Designing an antibody against KhpA

An isoleucine on a helix of KhpA, an RNA-binding protein from Bacillota, offers a greasy foothold in a site rich in charged side chains. Our binder is an antibody Fv with a heavy chain (HC) and a light chain (LC). All structures and binding effects here are inferred by computation, not observed.

Target sequence: MKEMIEVIAKALVTNPDAVTVTETVTERETVLTLHVDPADMGKVIGKQGRIAKAIRTVLKAKAIRDDVRVSLDIE

Starting design: VH: QVQLVQSGAEMKKPGASVKVSCKASGYTFTSYNIHWVRQAPGQGLEWMGWIAKGSGYTNYAQKFQDWVTMTRDTSINTAYMELRLRSDDTAVYYCARNANPITKVYLDDWGQGTLVTVSS VL: DIQMTQSPSFLSASVGDRVTITCRASQGIDDDLAWYQQKPGKAPKLLIYAADELERGVPSRFGGSGSGTEFTLTISSLQPEDFATYYCQQSDSYPVTFGPGTKVEIK

The two are predicted to dock like this:
Amino acid sequence: MKEMIEVIAKALVTNPDAVTVTETVTERETVLTLHVDPADMGKVIGKQGRIAKAIRTVLKAKAIRDDVRVSLDIE
Amino acid sequence: QVQLVQSGAEMKKPGASVKVSCKASGYTFTSYNIHWVRQAPGQGLEWMGWIAKGSGYTNYAQKFQDWVTMTRDTSINTAYMELRLRSDDTAVYYCARNANPITKVYLDDWGQGTLVTVSS
Amino acid sequence: DIQMTQSPSFLSASVGDRVTITCRASQGIDDDLAWYQQKPGKAPKLLIYAADELERGVPSRFGGSGSGTEFTLTISSLQPEDFATYYCQQSDSYPVTFGPGTKVEIK
Repeated sequence: MKEMIEVIAKALVTNPDAVTVTETVTERETVLTLHVDPADMGKVIGKQGRIAKAIRTVLKAKAIRDDVRVSLDIE
Repeated sequence: QVQLVQSGAEMKKPGASVKVSCKASGYTFTSYNIHWVRQAPGQGLEWMGWIAKGSGYTNYAQKFQDWVTMTRDTSINTAYMELRLRSDDTAVYYCARNANPITKVYLDDWGQGTLVTVSS
Repeated sequence: DIQMTQSPSFLSASVGDRVTITCRASQGIDDDLAWYQQKPGKAPKLLIYAADELERGVPSRFGGSGSGTEFTLTISSLQPEDFATYYCQQSDSYPVTFGPGTKVEIK
């Protein structure tokens, strides 16, 4: 899942070298945190959050198939 | 404990601007996004937008695009909402924090609210 | 935009009653729903997140259920301090939207 998010984000941003994804496992779920250059935040969130929602939707589909609980954060 | 303390009530005319402050304490300010929600007298809650915890990226509800500016000063743990006022903008304005990932908005702590009255 | 509706708009009940409030979304929102309590002159307080998760410090008489388009908030034994307006809120899509509120009065 981390690699999938990294690939998507690097395709969307102007500074792909700043893209990283970190994983935090909590009692309830795994949180994947996408880090981007601050200037690229708008490119991964998108107008009215539409790009972030699309990424979240793909992540949810993968998480259901793998029977895990995952959420996405963007910093 | 967690507190969001807002600036005091304002009385303004249409065409003026108001800048409401929201000072945070009791938690790591840069770990939580800040949202702004307003409530006209006797009415429900209306989401205005948010400012990102780290980058300061802002996302506004389309209704408020071009009218609102959200900023923050991380050195004093304070968020700001500035609004260019129209006659129908009388409301209580709340700041609130979101501890959850950006894709899930659950506002777990709220400021006390700031009444902004717009009179002609 | 996702429109949220609530029923009833207001209700009156006695201490000890079981109270159920319904919230409906204009399209599927999975479990991306929160419930808030607001007392007169006060800020809203988060009660329930993720449709059915109780926020820390919220009394166990509060419960949430539902997914997709229909959700309920239940108060299993109404207390005098539960006099308030209750709002649902979706966060599946921006803009974040709230229901119009349900005012609960104690007889």

Numbering runs sequentially along each chain, not by an antibody scheme. Residues without an HC or LC label belong to the target.

LC D30 in CDR-L1 forms a salt bridge with target K60, and LC Y94 in CDR-L3 rests against Q48. What follows from D to N at LC position 30 and Y to R at LC position 94?

Result: Predicted affinity is far lower, so the starting design stays. The variant cannot be placed reliably, but removing an acid and adding a base plausibly suits this lysine-bearing surface poorly.

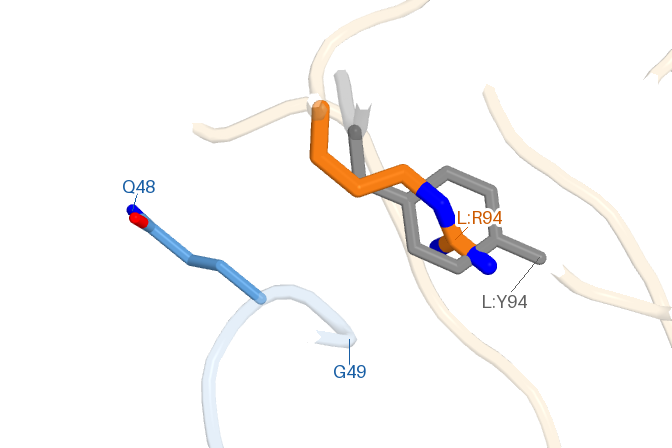
Y to R at LC position 94 beside target Q48 and G49, with the old side chain gray, the new one orange and target residues blue. Only one of the repeated predictions is pictured each time, with dashes for its possible hydrogen bonds; the text counts only contacts that most of the models share.

HC N59 grazes I45, G46 and G49, while LC S93 hydrogen-bonds to target K53. How do N to T at HC position 59 and S to D at LC position 93 fare?

Result: Predicted affinity is about the same, and neither is kept. HC T59 meets Q48, and LC D93 lies against K53 without a salt bridge, perhaps an even trade.

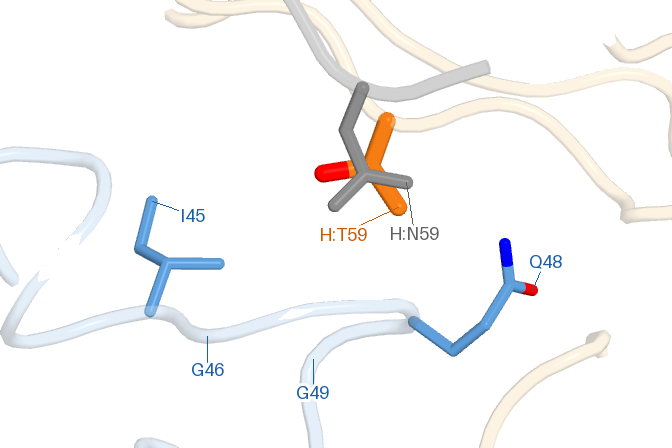
N to T at HC position 59, near target I45, G46, Q48 and G49.

HC Y57 in CDR-H2 covers the helical residues M41, G42 and I45, and LC E53 pairs with R28. What about Y to S at HC position 57 with E to N at LC position 53?

Result: The calculation strongly disfavors the pair, which is dropped. No trustworthy structure emerges, though serine presumably cannot cover the helix as a ring does, and asparagine lacks the charge to pair with R28.

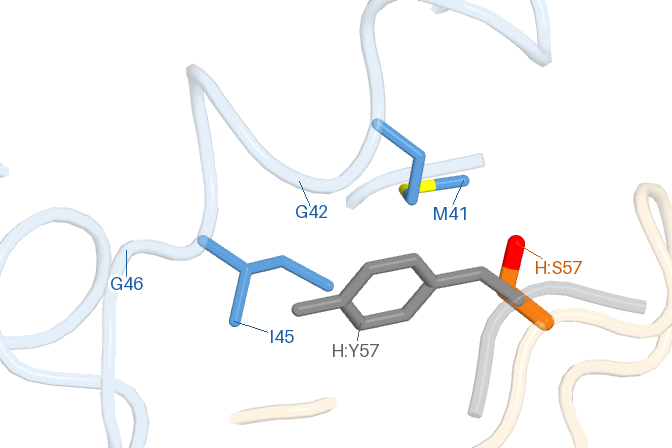
Y to S at HC position 57, near target M41, G42, I45 and G46.

Salt bridges join HC K53 to D73 and E75, LC D30 to K60, LC E53 to R28, and LC D92 to target K53. What if K to N at HC position 53 accompanies D to L, E to Y and D to Q at LC positions 30, 53 and 92?

Result: The set is predicted to diminish binding greatly and is discarded. Its placement is uncertain; losing so much complementary charge is a likely cause.

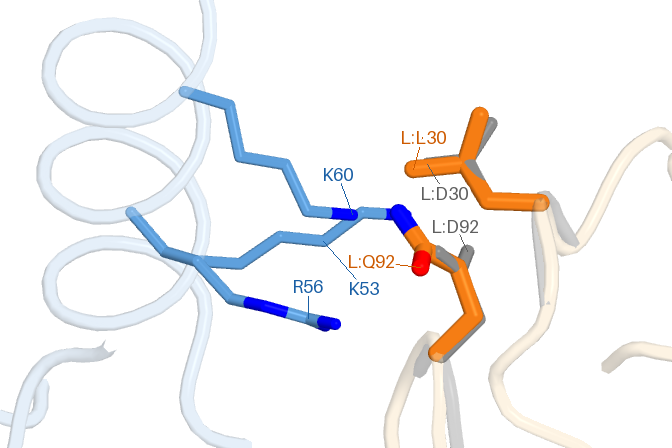
D to Q at LC position 92 and D to L at LC position 30, overlaid on the earlier pose with target K53, R56 and K60.

HC S55 touches P38, HC P101 touches D73, LC E53 pairs with R28, and LC S91 brushes R56. What comes of S to F and P to G at HC positions 55 and 101, plus E to R and S to A at LC positions 53 and 91?

Result: Predicted affinity decreases, and the start remains the best design so far. Without a dependable structure, a loosened CDR-H3 and repulsion from R28 are only possibilities.

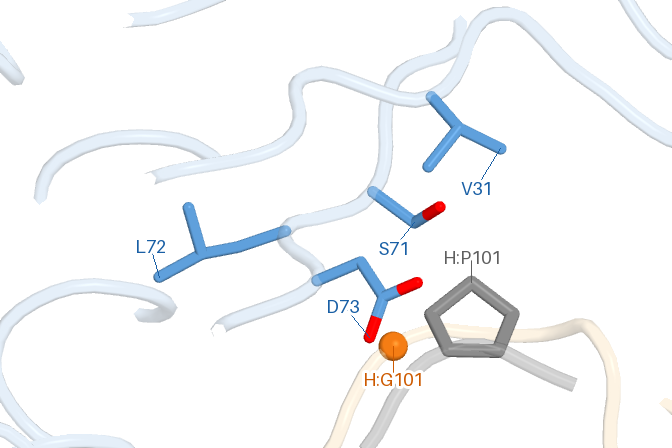
P to G at HC position 101, near target V31, S71, L72 and D73.

In CDR-H3, HC N100 has no steady partner and HC K104 pairs with E29. What do N to R at HC position 100 and K to R at HC position 104 do?

Result: Together they are predicted to boost binding, and both are kept. HC R100 still lacks a steady contact. HC R104 retains E29 and lies against R56, despite nearby positive charge from R56 and R69. Its broad guanidinium group may pack better, but neither substitution is tested alone.

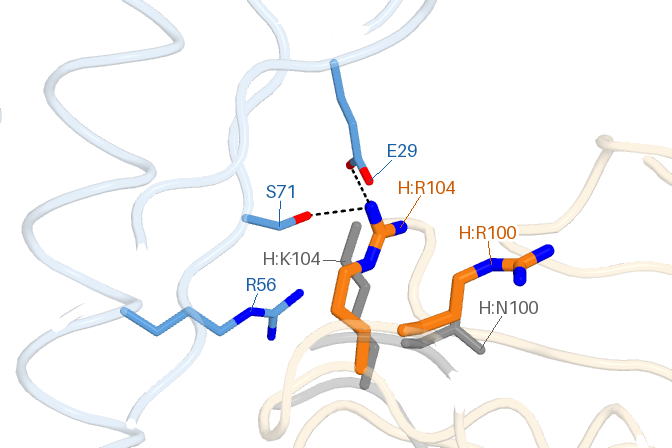
K to R at HC position 104 and N to R at HC position 100, with target E29, R56 and S71.

HC Y57 sits over M41, G42 and I45, and LC D92 pairs with target K53. How does Y to F at HC position 57 work with D to R at LC position 92?

Result: Predicted affinity falls sharply, and both are left behind. The complex is not modelled with confidence. Arginine could repel target K53, although the lost tyrosine hydroxyl is also a candidate.

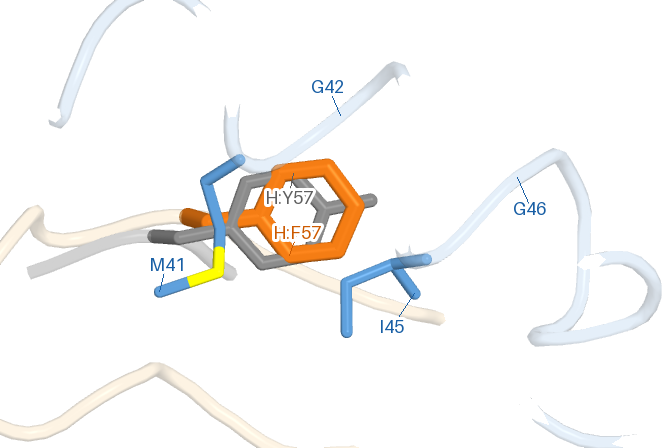
Y to F at HC position 57, near target M41, G42, I45 and G46.

HC S55 meets P38, while HC R104 engages E29 and R56. What is the effect of S to M at HC position 55 and R to H at HC position 104?

Result: This is expected to hurt badly and is not adopted. No clear pose is found, but shorter, mostly neutral histidine would probably lose the E29 salt bridge, and methionine might crowd P38.

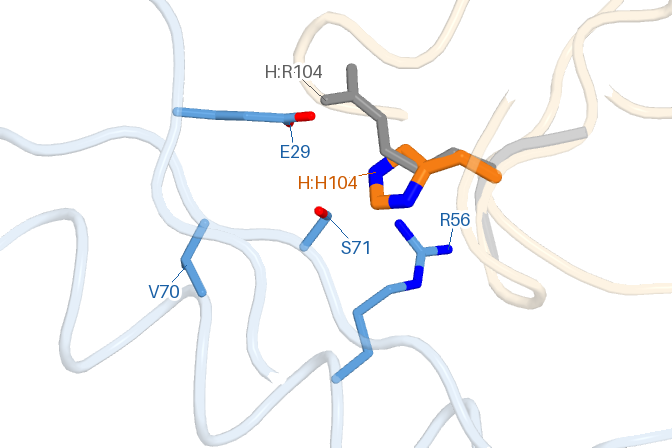
R to H at HC position 104, near target E29, R56, V70 and S71.

HC P101 now nestles against V31, S71 and D73, and LC D30 still pairs with K60. Where do P to T at HC position 101 and D to Y at LC position 30 lead?

Result: Predicted affinity is lower, so neither stays. HC T101 keeps only D73, and LC Y30 touches K60 without a salt bridge. Either loss could be responsible.

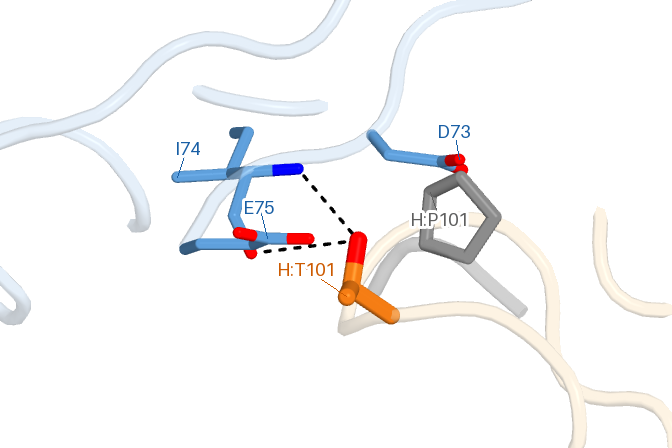
P to T at HC position 101, with the old binder overlaid on the new pose near target D73, I74 and E75.

HC P101 and HC I102 line the target strand around D73, HC R104 pairs with E29, and LC Y94 covers Q48 and G49. What about P to Y, I to L and R to E at HC positions 101, 102 and 104, with Y to L at LC position 94?

Result: The variant is disfavored by the calculation and set aside. HC Y101 hydrogen-bonds to E29, HC L102 keeps the backbone bond to D73, and HC E104 pairs with R56. These may not repay the lost G49 contact and the lost salt bridges to E29 and between LC D31 and R69.

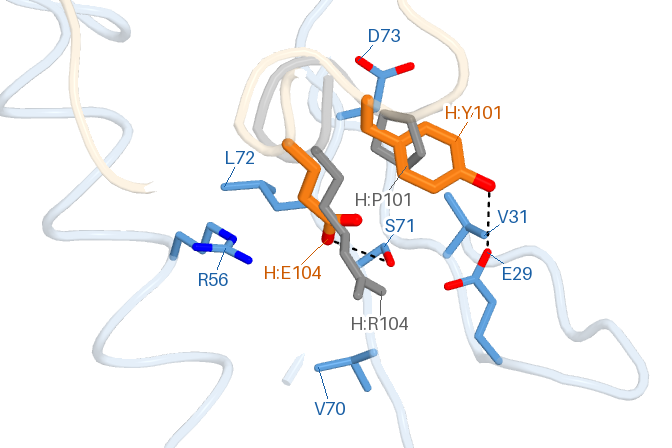
P to Y at HC position 101 and R to E at HC position 104, with target residues including E29, R56, S71 and D73.

HC K53 pairs with D73 and E75, while HC N59 skims I45 and the following loop. What happens with K to N at HC position 53 and N to T at HC position 59?

Result: Predicted affinity increases, making this the best design so far. HC N53 has no steady contact and HC T59 only faint ones, but HC R100 now pairs with D73 and E75 and hydrogen-bonds to the I74 backbone. Removing the lysine may free these acids for the arginine.

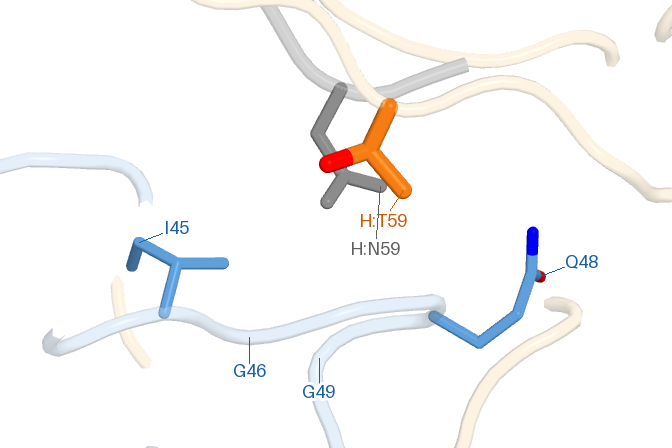
N to T at HC position 59, near target I45, G46, Q48 and G49.

HC A52 grazes M41, HC N53 is unpartnered, HC I102 holds D73 and I74, and HC R104 pairs with E29. How do A to L, N to K, I to L and R to G at HC positions 52, 53, 102 and 104 fare?

Result: Predicted affinity is much lower, and all are dropped. HC L52 reaches M41 and I74, and HC K53 takes D73 from HC R100, while HC L102 and HC G104 largely disengage. The binder shifts and HC W50 leaves I45, suggesting that the overall fit is disturbed.

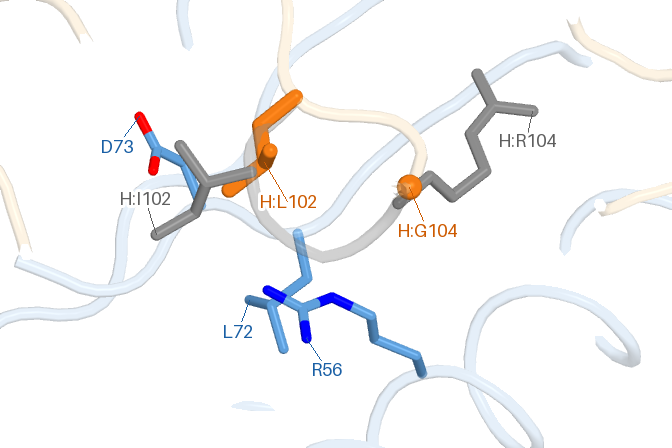
I to L at HC position 102 and R to G at HC position 104, with the old binder overlaid on the new pose near target R56, L72 and D73.

HC R100 engages D73, I74 and E75, and HC P101 touches D73. What follows from R to F at HC position 100 and P to Y at HC position 101?

Result: The pair is expected to hurt greatly and is not kept. Both rings reach V31, and HC Y101 hydrogen-bonds to E29, apparently a poor exchange for the arginine's salt bridges.

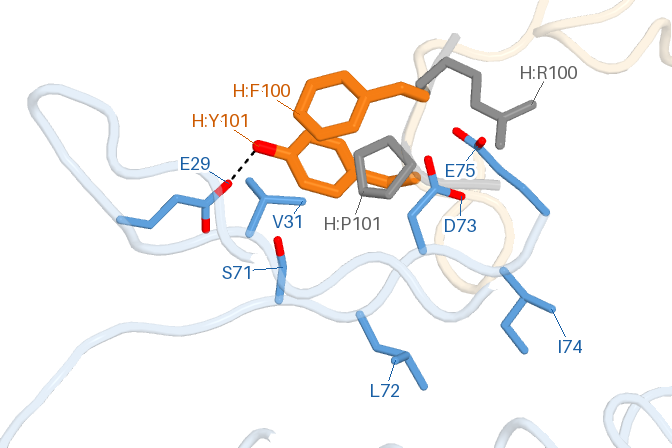
R to F at HC position 100 and P to Y at HC position 101, with target residues including E29, V31, D73 and E75.

HC Y57 now also hydrogen-bonds to the G46 backbone, and framework residue LC Y49 leans on R28. What do Y to F at HC position 57 and Y to P at LC position 49 bring?

Result: Predicted affinity is essentially unchanged, and both tyrosines stay. LC P49 loses R28, while HC F57 still covers the helix. The ring seems to matter more than its hydroxyl, which points to LC R92 as the likelier problem in the earlier HC F57 variant.

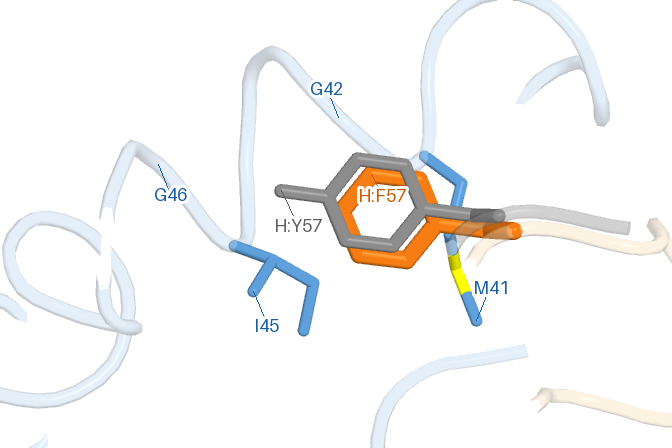
Y to F at HC position 57, near target M41, G42, I45 and G46.

HC P101 touches D73, and HC I102 bonds to it through the backbone while resting on I74. What about just P to Y at HC position 101 and I to L at HC position 102?

Result: Predicted affinity decreases steeply, so neither is retained. HC Y101 bonds to E29 and S71, and HC L102 touches I45 and I74, but the backbone bond to D73 disappears, as do the bonds from HC R100 to D73 and I74. The loop probably fits the strand less well.

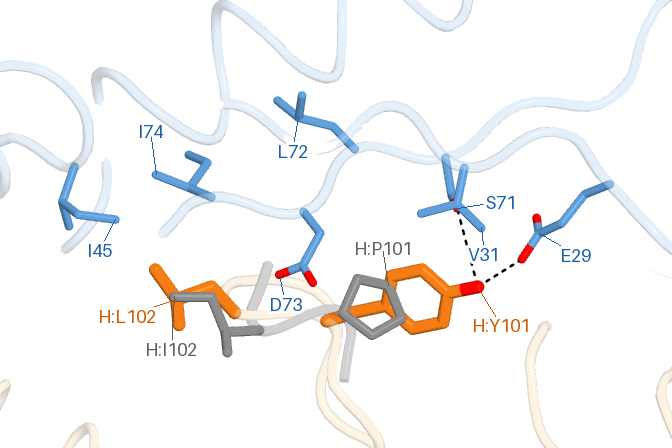
I to L at HC position 102 and P to Y at HC position 101, with target residues including E29, I45, S71, D73 and I74.

HC N33 has no steady contact, HC A52 brushes M41, and LC D92 and LC S93 both engage target K53. What comes of N to D and A to N at HC positions 33 and 52, with D to Y and S to D at LC positions 92 and 93?

Result: The calculation favors this variant, and the whole set is kept. LC Y92 retains the backbone hydrogen bond and lies against target K53, while LC D93 takes over the salt bridge. HC D33 and HC N52 make little or no contact. Combining packing with charge at the lysine may explain the gain, though no substitution is isolated.

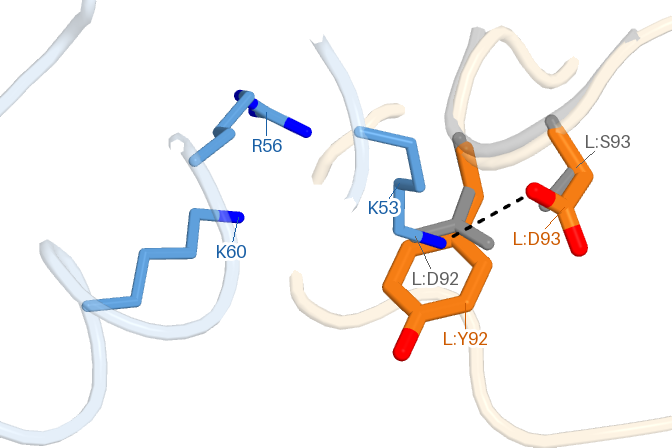
D to Y at LC position 92 and S to D at LC position 93, with target K53, R56 and K60.

This last variant is the best overall, with predicted affinity far higher than the start and a confidently modelled interface. Its new HC residues are D33, N52, N53, T59, R100 and R104, and its new LC residues are Y92 and D93.

Final design: VH: QVQLVQSGAEMKKPGASVKVSCKASGYTFTSYDIHWVRQAPGQGLEWMGWINNGSGYTTYAQKFQDWVTMTRDTSINTAYMELRLRSDDTAVYYCARNARPITRVYLDDWGQGTLVTVSS VL: DIQMTQSPSFLSASVGDRVTITCRASQGIDDDLAWYQQKPGKAPKLLIYAADELERGVPSRFGGSGSGTEFTLTISSLQPEDFATYYCQQSYDYPVTFGPGTKVEIK

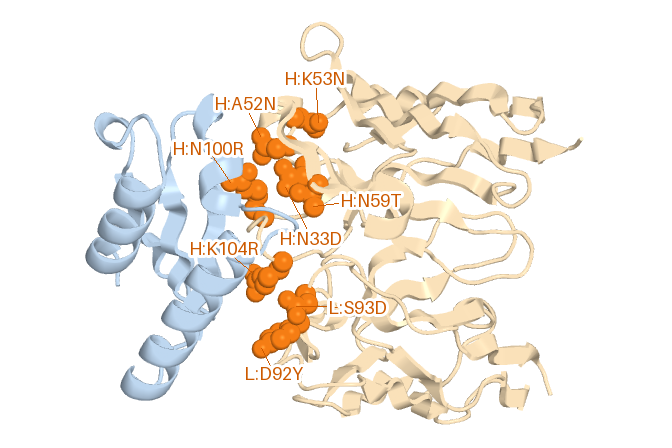
The final complex, with the target pale blue, the binder pale orange and side chains that differ from the start as orange spheres.

The predictions favor aromatic rings at HC positions 50 and 57 over the helix bearing I45. Along the target strand, they favor proline, isoleucine and threonine at HC positions 101 to 103, flanked by HC R100 for D73 and E75 and HC R104 for E29. The target's basic residues call for acids: LC D30 and LC D32 at K60, the latter also at R56, LC D31 at R69, LC E53 at R28, and LC D93 at K53 between tyrosines.

Although substitutions are only tested in groups, the predictions suggest avoiding loss of the LC acids without a nearby replacement, new positive charge on that chain, a lysine at HC position 53 competing with HC R100, and replacement of HC P101, HC I102 or HC R104, even when the new side chain makes contacts of its own.